The binder covers a surface with two characters. One part is a greasy hollow lined by leucine, isoleucine and alanine side chains. The other is an exposed strand with a neighboring loop, where backbone groups are open to hydrogen bonding and charged side chains stand close by. A good partner has to satisfy both. The target is a diguanylate cyclase from Rhodopseudomonas sp., possibly a single domain of it; such enzymes make the bacterial signal cyclic di-GMP. The binder is a 68-residue miniprotein.

Target sequence: MARSRRNGTPVALVAFDLDHFKAINDTGGHATGDRVLQVFAEVCGRILRPGDLIGRIGGEKFAAIMPGSGIEAGYALAERVRKAVAEAGAIVDGSPVNCTVSGGVVASSAPDDDIYALLRQADIGLYRAKSLGRDRIECFGTTNQSHAA

Starting binder sequence: MKYRIEFNQYINDDGNPSAEAWIYEDDSPKFLFLIKLGPGSELLSKEEKEKYKDKLLELVEKFQKLLQ

In silico complex, binder last:
Amino acid sequence: MARSRRNGTPVALVAFDLDHFKAINDTGGHATGDRVLQVFAEVCGRILRPGDLIGRIGGEKFAAIMPGSGIEAGYALAERVRKAVAEAGAIVDGSPVNCTVSGGVVASSAPDDDIYALLRQADIGLYRAKSLGRDRIECFGTTNQSHAA
Amino acid sequence: MKYRIEFNQYINDDGNPSAEAWIYEDDSPKFLFLIKLGPGSELLSKEEKEKYKDKLLELVEKFQKLLQ
């Protein structure tokens, strides 16, 4: 993400958290948890587009940055990741793990937006996704307004 | 912290070439970052990989600082 980005160039950010990751480790051991993290990364590698990146920000928490994407594109990409994780994480190394992921999405076109502020906003959506039952993607902000750029 | 960069190239589900950089903490098998690289190349040459290394490390350091 460029620090001097021009006004009107969107960026989307997604905060992901693997659902029930502690329980996965407790049941299958740390080797299973490590394999789940690898599955998540492989899914992201298949779905992210050139210019996108994803980084690990905690043991089970990740942030993806999508330059050039507005909220709708960010949500669609995050939803594809969620679905693919649910499929790929159902069976891990021959064992039923049933791993899923929750995510929060934010987008901004403001040239001076602080990436920390965007991450905090995505975290609000992520918290909402968890409170609504996990295995879902939620956008930061209200849904009663136009989401067009 | 030292980083190890592995370039991965494959044909994606749409039948198109894809390239990405996987960044790990030194000799750890646990990944830290995955960066999708630009289109237009089926395979990164040795020269292209060397060009990308410093830029990728700069992005990793910025991203790590953001997340601290």

On the target, the strand runs from Gly51 to Arg56, the loop spans Leu48 to Pro50, and helices contribute Asp34 to Gly45 and Ile115 to Leu119. All structures and effects described here were computed, the effects being judged from the modelled interface; none was measured. The starting binder had no reliable predicted placement on this surface. Each candidate was compared with the incumbent, the best design up to that point.

## Gly38 to Pro, Leu67 to Phe

Gly38 lay in a binder loop and Leu67 near the end of its long helix. Binding to the target after both substitutions: predicted to improve, tentatively. The candidate became the incumbent. Its modelled placement was now readable: Phe67 sat against the target's Ile57, Ala63 and Leu119, while Pro38 only grazed Pro50. A larger, aromatic side chain probably suited that greasy pocket, although the two substitutions were not separated.

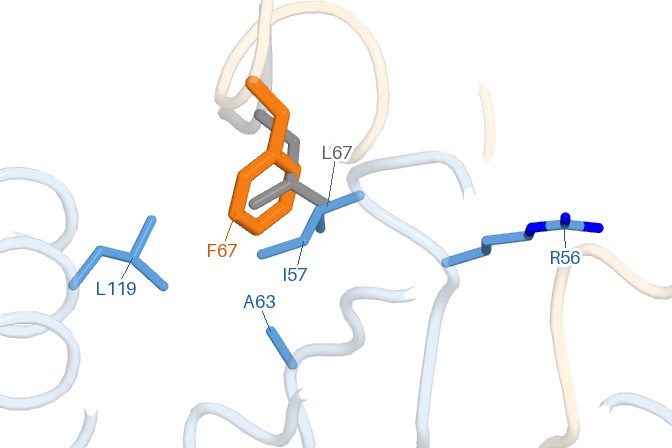
Leu67 to Phe beside target residues Arg56, Ile57, Ala63 and Leu119, with the old side chain gray, the new one orange and the target's residues blue. Dashes in these pictures mark polar contacts in a single prediction; the discussion ignores those that don't recur across predictions.

## Glu20 to Gln, Lys30 to Tyr, Phe31 to Tyr

Glu20 sat on a binder strand, Lys30 and Phe31 in a loop. On the matter of these three substitutions, predicted binding suffered, and the incumbent stayed. In it, Glu20 made slight contact with the target's Gly45, and Lys30 lay along Arg56 despite their like charges. Phe31 rested on Ala41 and Phe62, and its backbone hydrogen-bonded to Arg56. The candidate had no dependable placement, so its new contacts cannot be read. Tyrosine's added polar hydroxyl may have sat poorly where Phe31 had been, but the trial does not isolate it.

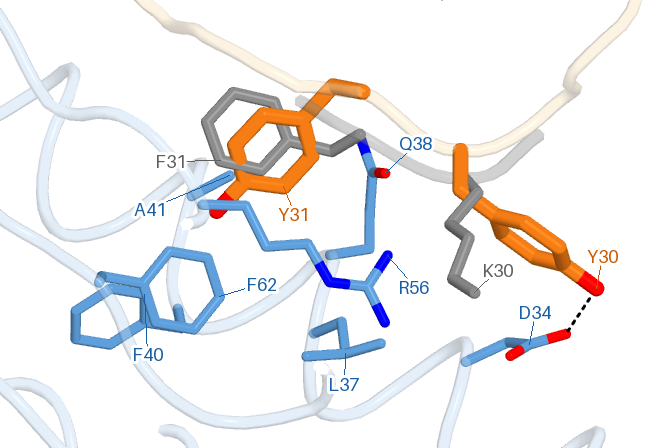
Lys30 to Tyr and Phe31 to Tyr, drawn with target residues including Asp34, Gln38, Ala41, Arg56 and Phe62.

## Lys30 to Arg, Leu32 to Asn

Leu32 began the binder strand that follows the loop holding Lys30. As for this pair, the binder ended up binding worse, by prediction, and neither substitution was kept. In the incumbent, Lys30 lay against the target's Arg56, and Leu32 paired with the same residue backbone to backbone. The candidate's placement was again unreliable. Arginine keeps lysine's positive charge, while asparagine replaces a greasy side chain with a polar one. The contacts do not show which change did the harm.

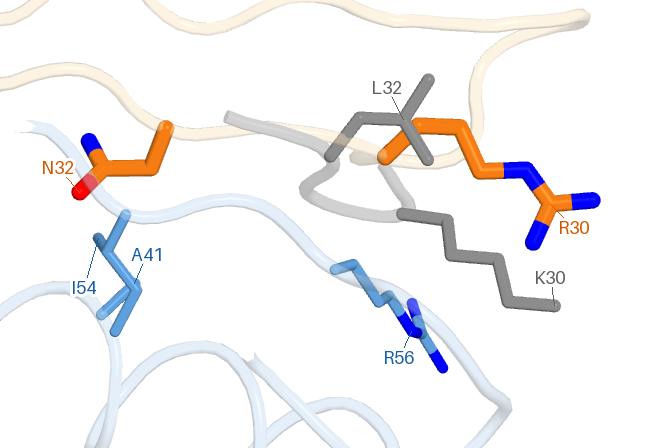
Lys30 to Arg and Leu32 to Asn near target residues Ala41, Ile54 and Arg56, with the variant laid onto the earlier design's pose.

## Leu66 to Ile

Leu66 sat on the binder's long helix, next to Phe67. Basically, this substitution pushed predicted binding nowhere, and the incumbent kept its leucine. Leu66 had rested against the target's Ile115 and Tyr116; Ile66 held both contacts and added Leu119. The two side chains are equally greasy and nearly equal in size, which probably explains the small effect.

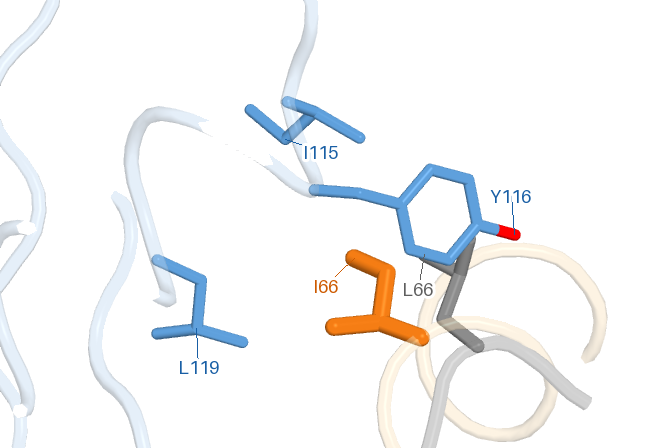
Leu66 to Ile beside target residues Ile115, Tyr116 and Leu119.

## Phe33 to Met

Phe33 lay on the binder strand that runs alongside the target's own. Our calculations indicated that this substitution favored complex formation with the target, and Met33 was carried forward. Phe33 had covered Gly55; Met33 kept that contact and reached Leu53 as well. The neighboring Leu34 lost its contacts with Cys44 and Ile54, so the gain was not free. Methionine, still greasy but not aromatic, may simply have suited the spot better than a ring.

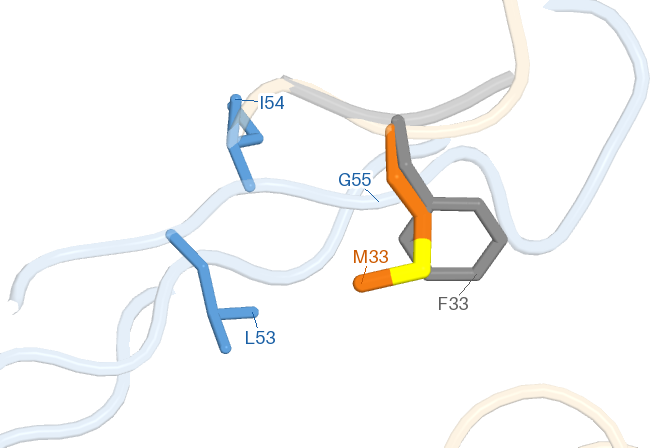
Phe33 to Met beside target residues Leu53, Ile54 and Gly55.

## Tyr10 to Phe, Lys30 to Leu, Leu32 to Met

Tyr10 sat on the binder's first strand, with the other two positions in and just after the loop. Binding to the target after these substitutions: predicted to be greatly reduced, tentatively. The incumbent was retained. In it, Tyr10 lightly met the target's Gly45, Lys30 formed a salt bridge with Asp34, and Leu32 paired with Arg56 through the backbone. No reliable placement remained. Leucine has no charge, so it could not have kept the salt bridge, but how much that mattered cannot be separated from the other two changes.

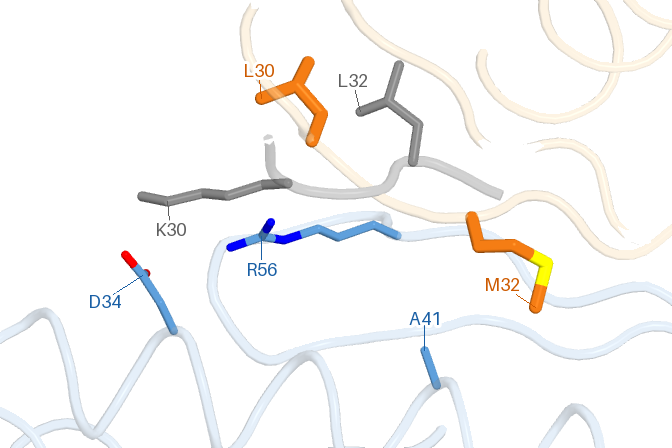
Lys30 to Leu and Leu32 to Met near target residues Asp34, Ala41 and Arg56, with the variant laid onto the earlier design's pose.

## Pro29 to Lys

Pro29 opened the loop that leads into the binder's third strand. On the matter of this substitution, predicted binding improved, and Lys29 joined the incumbent. Neither the old residue nor the new one held a lasting contact with the target. The visible change was two positions along, where the backbone of the binder's Phe31 now hydrogen-bonded to the target's Arg56. Contacts at position 29 itself do not explain the gain.

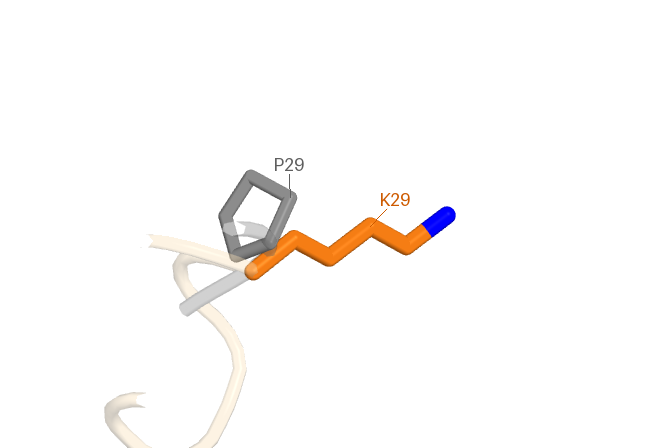
Pro29 to Lys, with no target residue close enough to be drawn.

## Leu37 to Lys, Phe63 to Lys, Phe67 to Trp

Leu37 followed the binder's third strand, while Phe63 and Phe67 sat on the long helix. As for this trio, the binder ended up binding far worse, by prediction, and the incumbent stood. Phe63 had covered the target's Leu53, Gly55, Ile57 and Ile65; Lys63 kept only Ile57. Phe67 had lain among Ile57, Ala63, Ile115 and Leu119, whereas Trp67 met only Gly58. Lys37 did pair with Gly51 through the backbone. The whole binder also settled differently. A charged lysine was probably a poor fit for the greasy site of Phe63, though the trial does not isolate it.

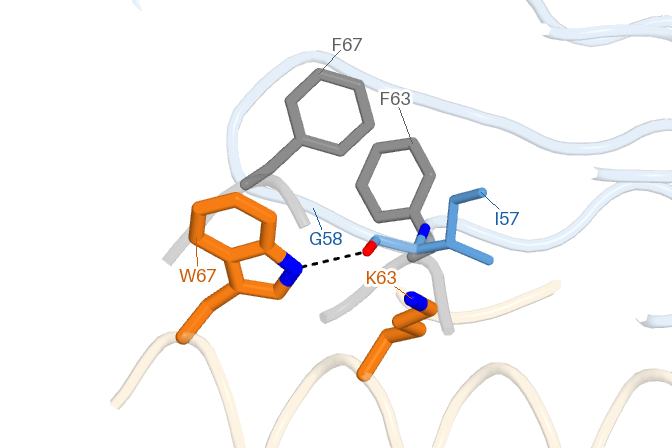
Phe63 to Lys and Phe67 to Trp beside target residues Ile57 and Gly58, with the old binder laid onto the new pose.

## Phe31 to Leu

Phe31 was tested here by itself, in its loop. Basically, this substitution pushed predicted binding downward, and Phe31 stayed. The phenylalanine had rested on the target's Ala41 and Phe62, with its backbone hydrogen-bonded to Arg56. Leu31 only brushed Ala41 and Arg56. Binder Lys36 gained a contact with Gly45, which evidently did not compensate. The likely reason is that the smaller leucine gave up the contact with Phe62 and found nothing to replace it.

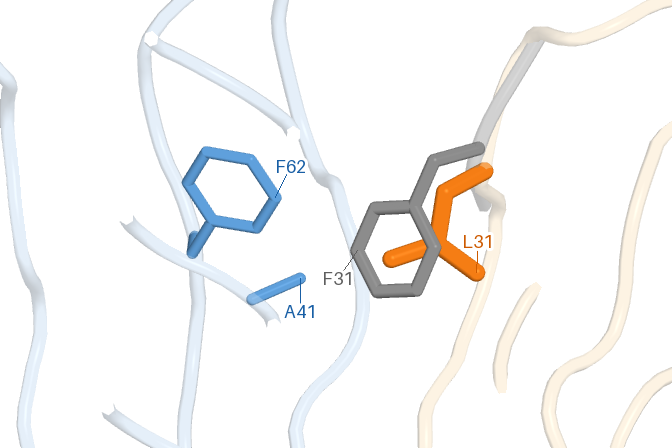
Phe31 to Leu beside target residues Ala41 and Phe62.

## Glu58 to Lys

Glu58 sat on the binder's long helix. Our calculations indicated that this substitution was neutral toward complex formation with the target, and the incumbent kept glutamate. Neither side chain held a lasting contact with the target. Reversing a charge probably counts for little where no partner lies close.

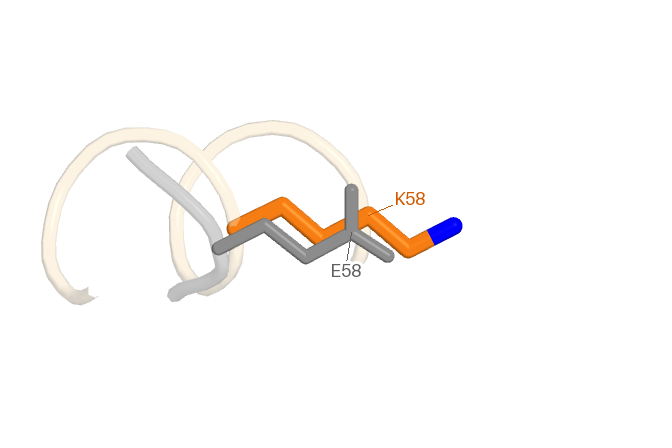
Glu58 to Lys, with no target residue close enough to be drawn.

## Lys30 to Val, Phe31 to Pro, Tyr52 to Lys

Two of these positions adjoined in the loop; Tyr52 sat on the long helix. Binding to the target after the three substitutions: predicted to improve, tentatively. All three entered the incumbent. Lys30 had touched only Arg56, while Val30 met Asp34, Leu37 and Arg56. Pro31 gave up Phe62 and the backbone bond to Arg56 but rested on Gln38 and Ala41. The backbone of Lys29 now bonded to Gln38, and Leu34 regained Cys44 and Ile54. Position 52 touched nothing before or after. Greasy Val30 beside the target's Leu37 may have helped, but the credit cannot be divided.

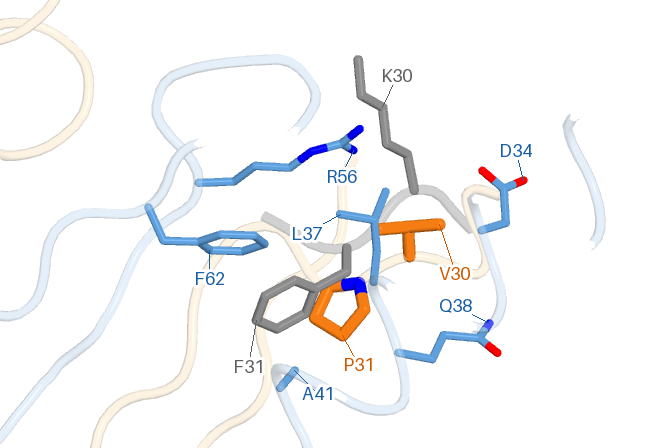
Lys30 to Val and Phe31 to Pro, drawn with target residues including Asp34, Leu37, Gln38, Ala41 and Phe62.

## Ile5 to Val, Ile35 to Lys, Pro39 to Ile

Ile5 and Ile35 lay on binder strands, Pro39 in a loop. On the matter of these substitutions, predicted binding was unaffected, and the incumbent stayed. Lys35 kept Ile35's contact with the target's Leu53, and its side chain added a hydrogen bond to the backbone of Gly51. Ile39 still covered Pro50, and position 5 touched nothing. Leu34, however, lost Cys44 and Ile54, and Lys36 lost Asp52. These losses may have offset the new bond.

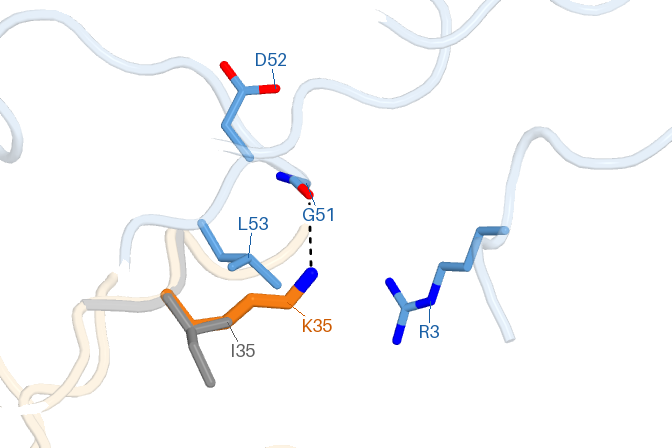
Ile35 to Lys beside target residues Arg3, Gly51, Asp52 and Leu53.

## Lys36 to Tyr, Leu37 to Ile, Phe67 to Thr

Lys36 and Leu37 closed the binder's third strand; Phe67 was on the helix. As for these substitutions, the binder ended up binding far worse, by prediction, and none was kept. The side chain of Lys36 had hydrogen-bonded to the backbone of Gly45 and lain against Leu48, Arg49, Pro50 and Asp52, while its backbone paired with Gly51 and Asp52. Leu37 had only skimmed Pro50 and Gly51, and Phe67 had covered Ile57 and Leu119. The candidate had no trustworthy placement. Small, polar threonine probably could not fill a greasy site, but the loss of Lys36 is an equally open explanation.

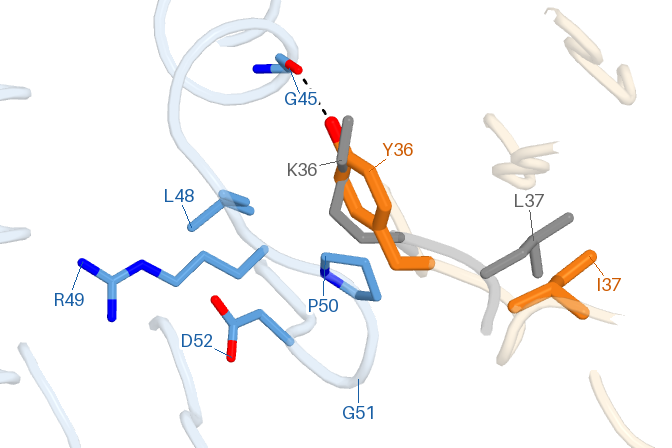
Lys36 to Tyr and Leu37 to Ile, drawn with target residues including Gly45, Leu48, Pro50, Gly51 and Asp52.

## Ile35 to Lys, Pro39 to Ile

This pair returned without the change at position 5. Basically, it pushed predicted binding nowhere, and the incumbent was retained. Lys35 again bonded to the backbone of the target's Gly51 and stayed against Leu53. This time Ile39 lost Pro50, Met33 lost Leu53, and Leu34 lost Cys44 and Ile54. As before, a new polar contact seems to have been balanced by lost greasy ones.

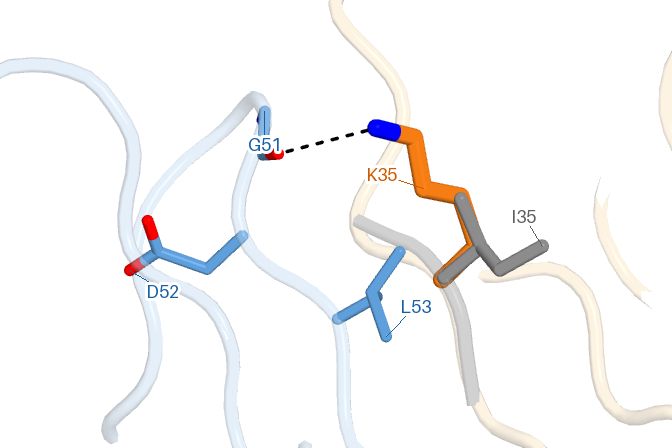
Ile35 to Lys beside target residues Gly51, Asp52 and Leu53.

## Gly40 to Arg, Glu42 to Arg, Leu66 to Thr

Positions 40 and 42 lay in a binder loop, and Leu66 on the helix. Our calculations indicated that these substitutions favored complex formation with the target, and all three were carried forward. Neither arginine held a lasting contact. Thr66 only skimmed Ile115 and Tyr116, where Leu66 had rested on both and on Leu119. Phe67 gained Ile65, but Met33 lost Leu53 and Phe63 lost Ala63. The contacts do not explain the improvement.

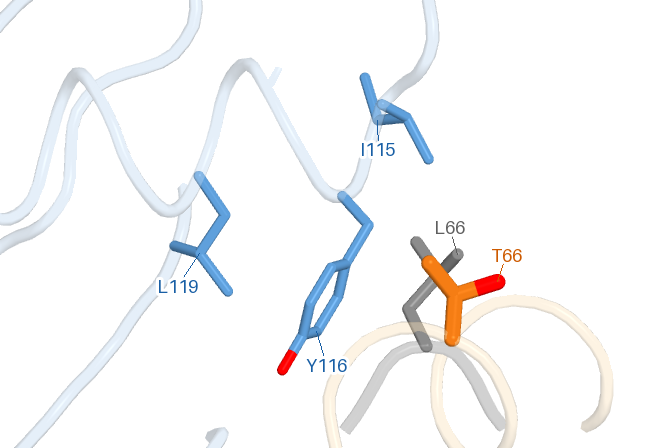
Leu66 to Thr beside target residues Ile115, Tyr116 and Leu119.

## Glu20 to Asn, Ile35 to Lys, Glu58 to Lys

Glu20 and Ile35 sat on binder strands, Glu58 on the helix. Binding to the target after these substitutions: predicted to be reduced, tentatively. The incumbent stayed as it was. Asn20 replaced a faint touch at the target's Gly45 with a side-chain hydrogen bond to its backbone, and Lys35 bonded to Gly51 as before. Lys58 touched nothing, and Lys36 lost Asp52. Two added hydrogen bonds did not bring a better prediction, and the contacts do not say why.

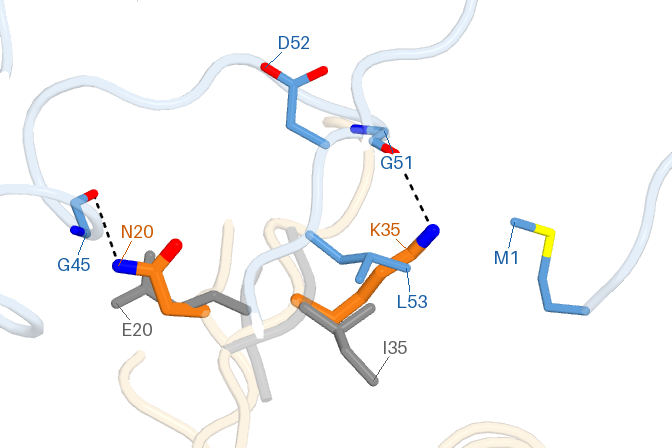
Glu20 to Asn and Ile35 to Lys, drawn with target residues including Gly45, Gly51, Asp52 and Leu53.

## The final design

The best design overall was the candidate that brought in Arg40, Arg42 and Thr66. It was predicted to bind far better than the starting binder, with a confidently modelled interface.

Final binder sequence: MKYRIEFNQYINDDGNPSAEAWIYEDDSKVPLMLIKLPPRSRLLSKEEKEKKKDKLLELVEKFQKTFQ

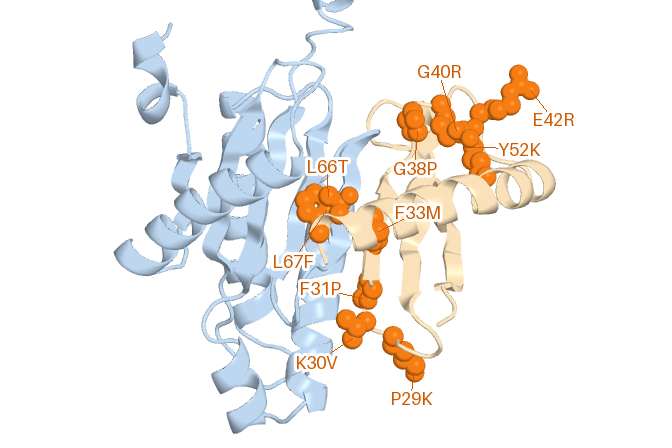
The whole final complex, with the target pale blue, the binder pale orange and the side chains that differ from the start shown as orange spheres.

## What this target wants from a binder

The predictions favor greasy side chains on the binder's helix facing the target's hollow. Phe63 covers Leu53, Gly55, Ile57 and Ile65, and Phe67 reaches Leu13, Ile57, Ile65, Ile115 and Leu119. Lysine at 63, and tryptophan or threonine at 67, appeared only in candidates that fell far behind, always in company. Position 66 is more forgiving: isoleucine was neutral, and threonine came with an improvement.

Along the strand, the predictions favor a binder strand that pairs with the target's backbone through positions 32, 34, 36 and 37. Methionine at 33 beat phenylalanine in a clean test. Lys36 serves both the backbone of Gly45 and the nearby loop, and is best left alone. Lysine at 35 gained a hydrogen bond but never a better prediction.

In the loop, Lys29 helped by itself. Val30 and Pro31 arrived together in an improved candidate, resting on the helix that carries Asp34, Leu37, Gln38 and Ala41. Leucine at 31 was worse by itself. The things to avoid are polar or charged replacements in the greasy hollow, and trading established contacts for a single new hydrogen bond.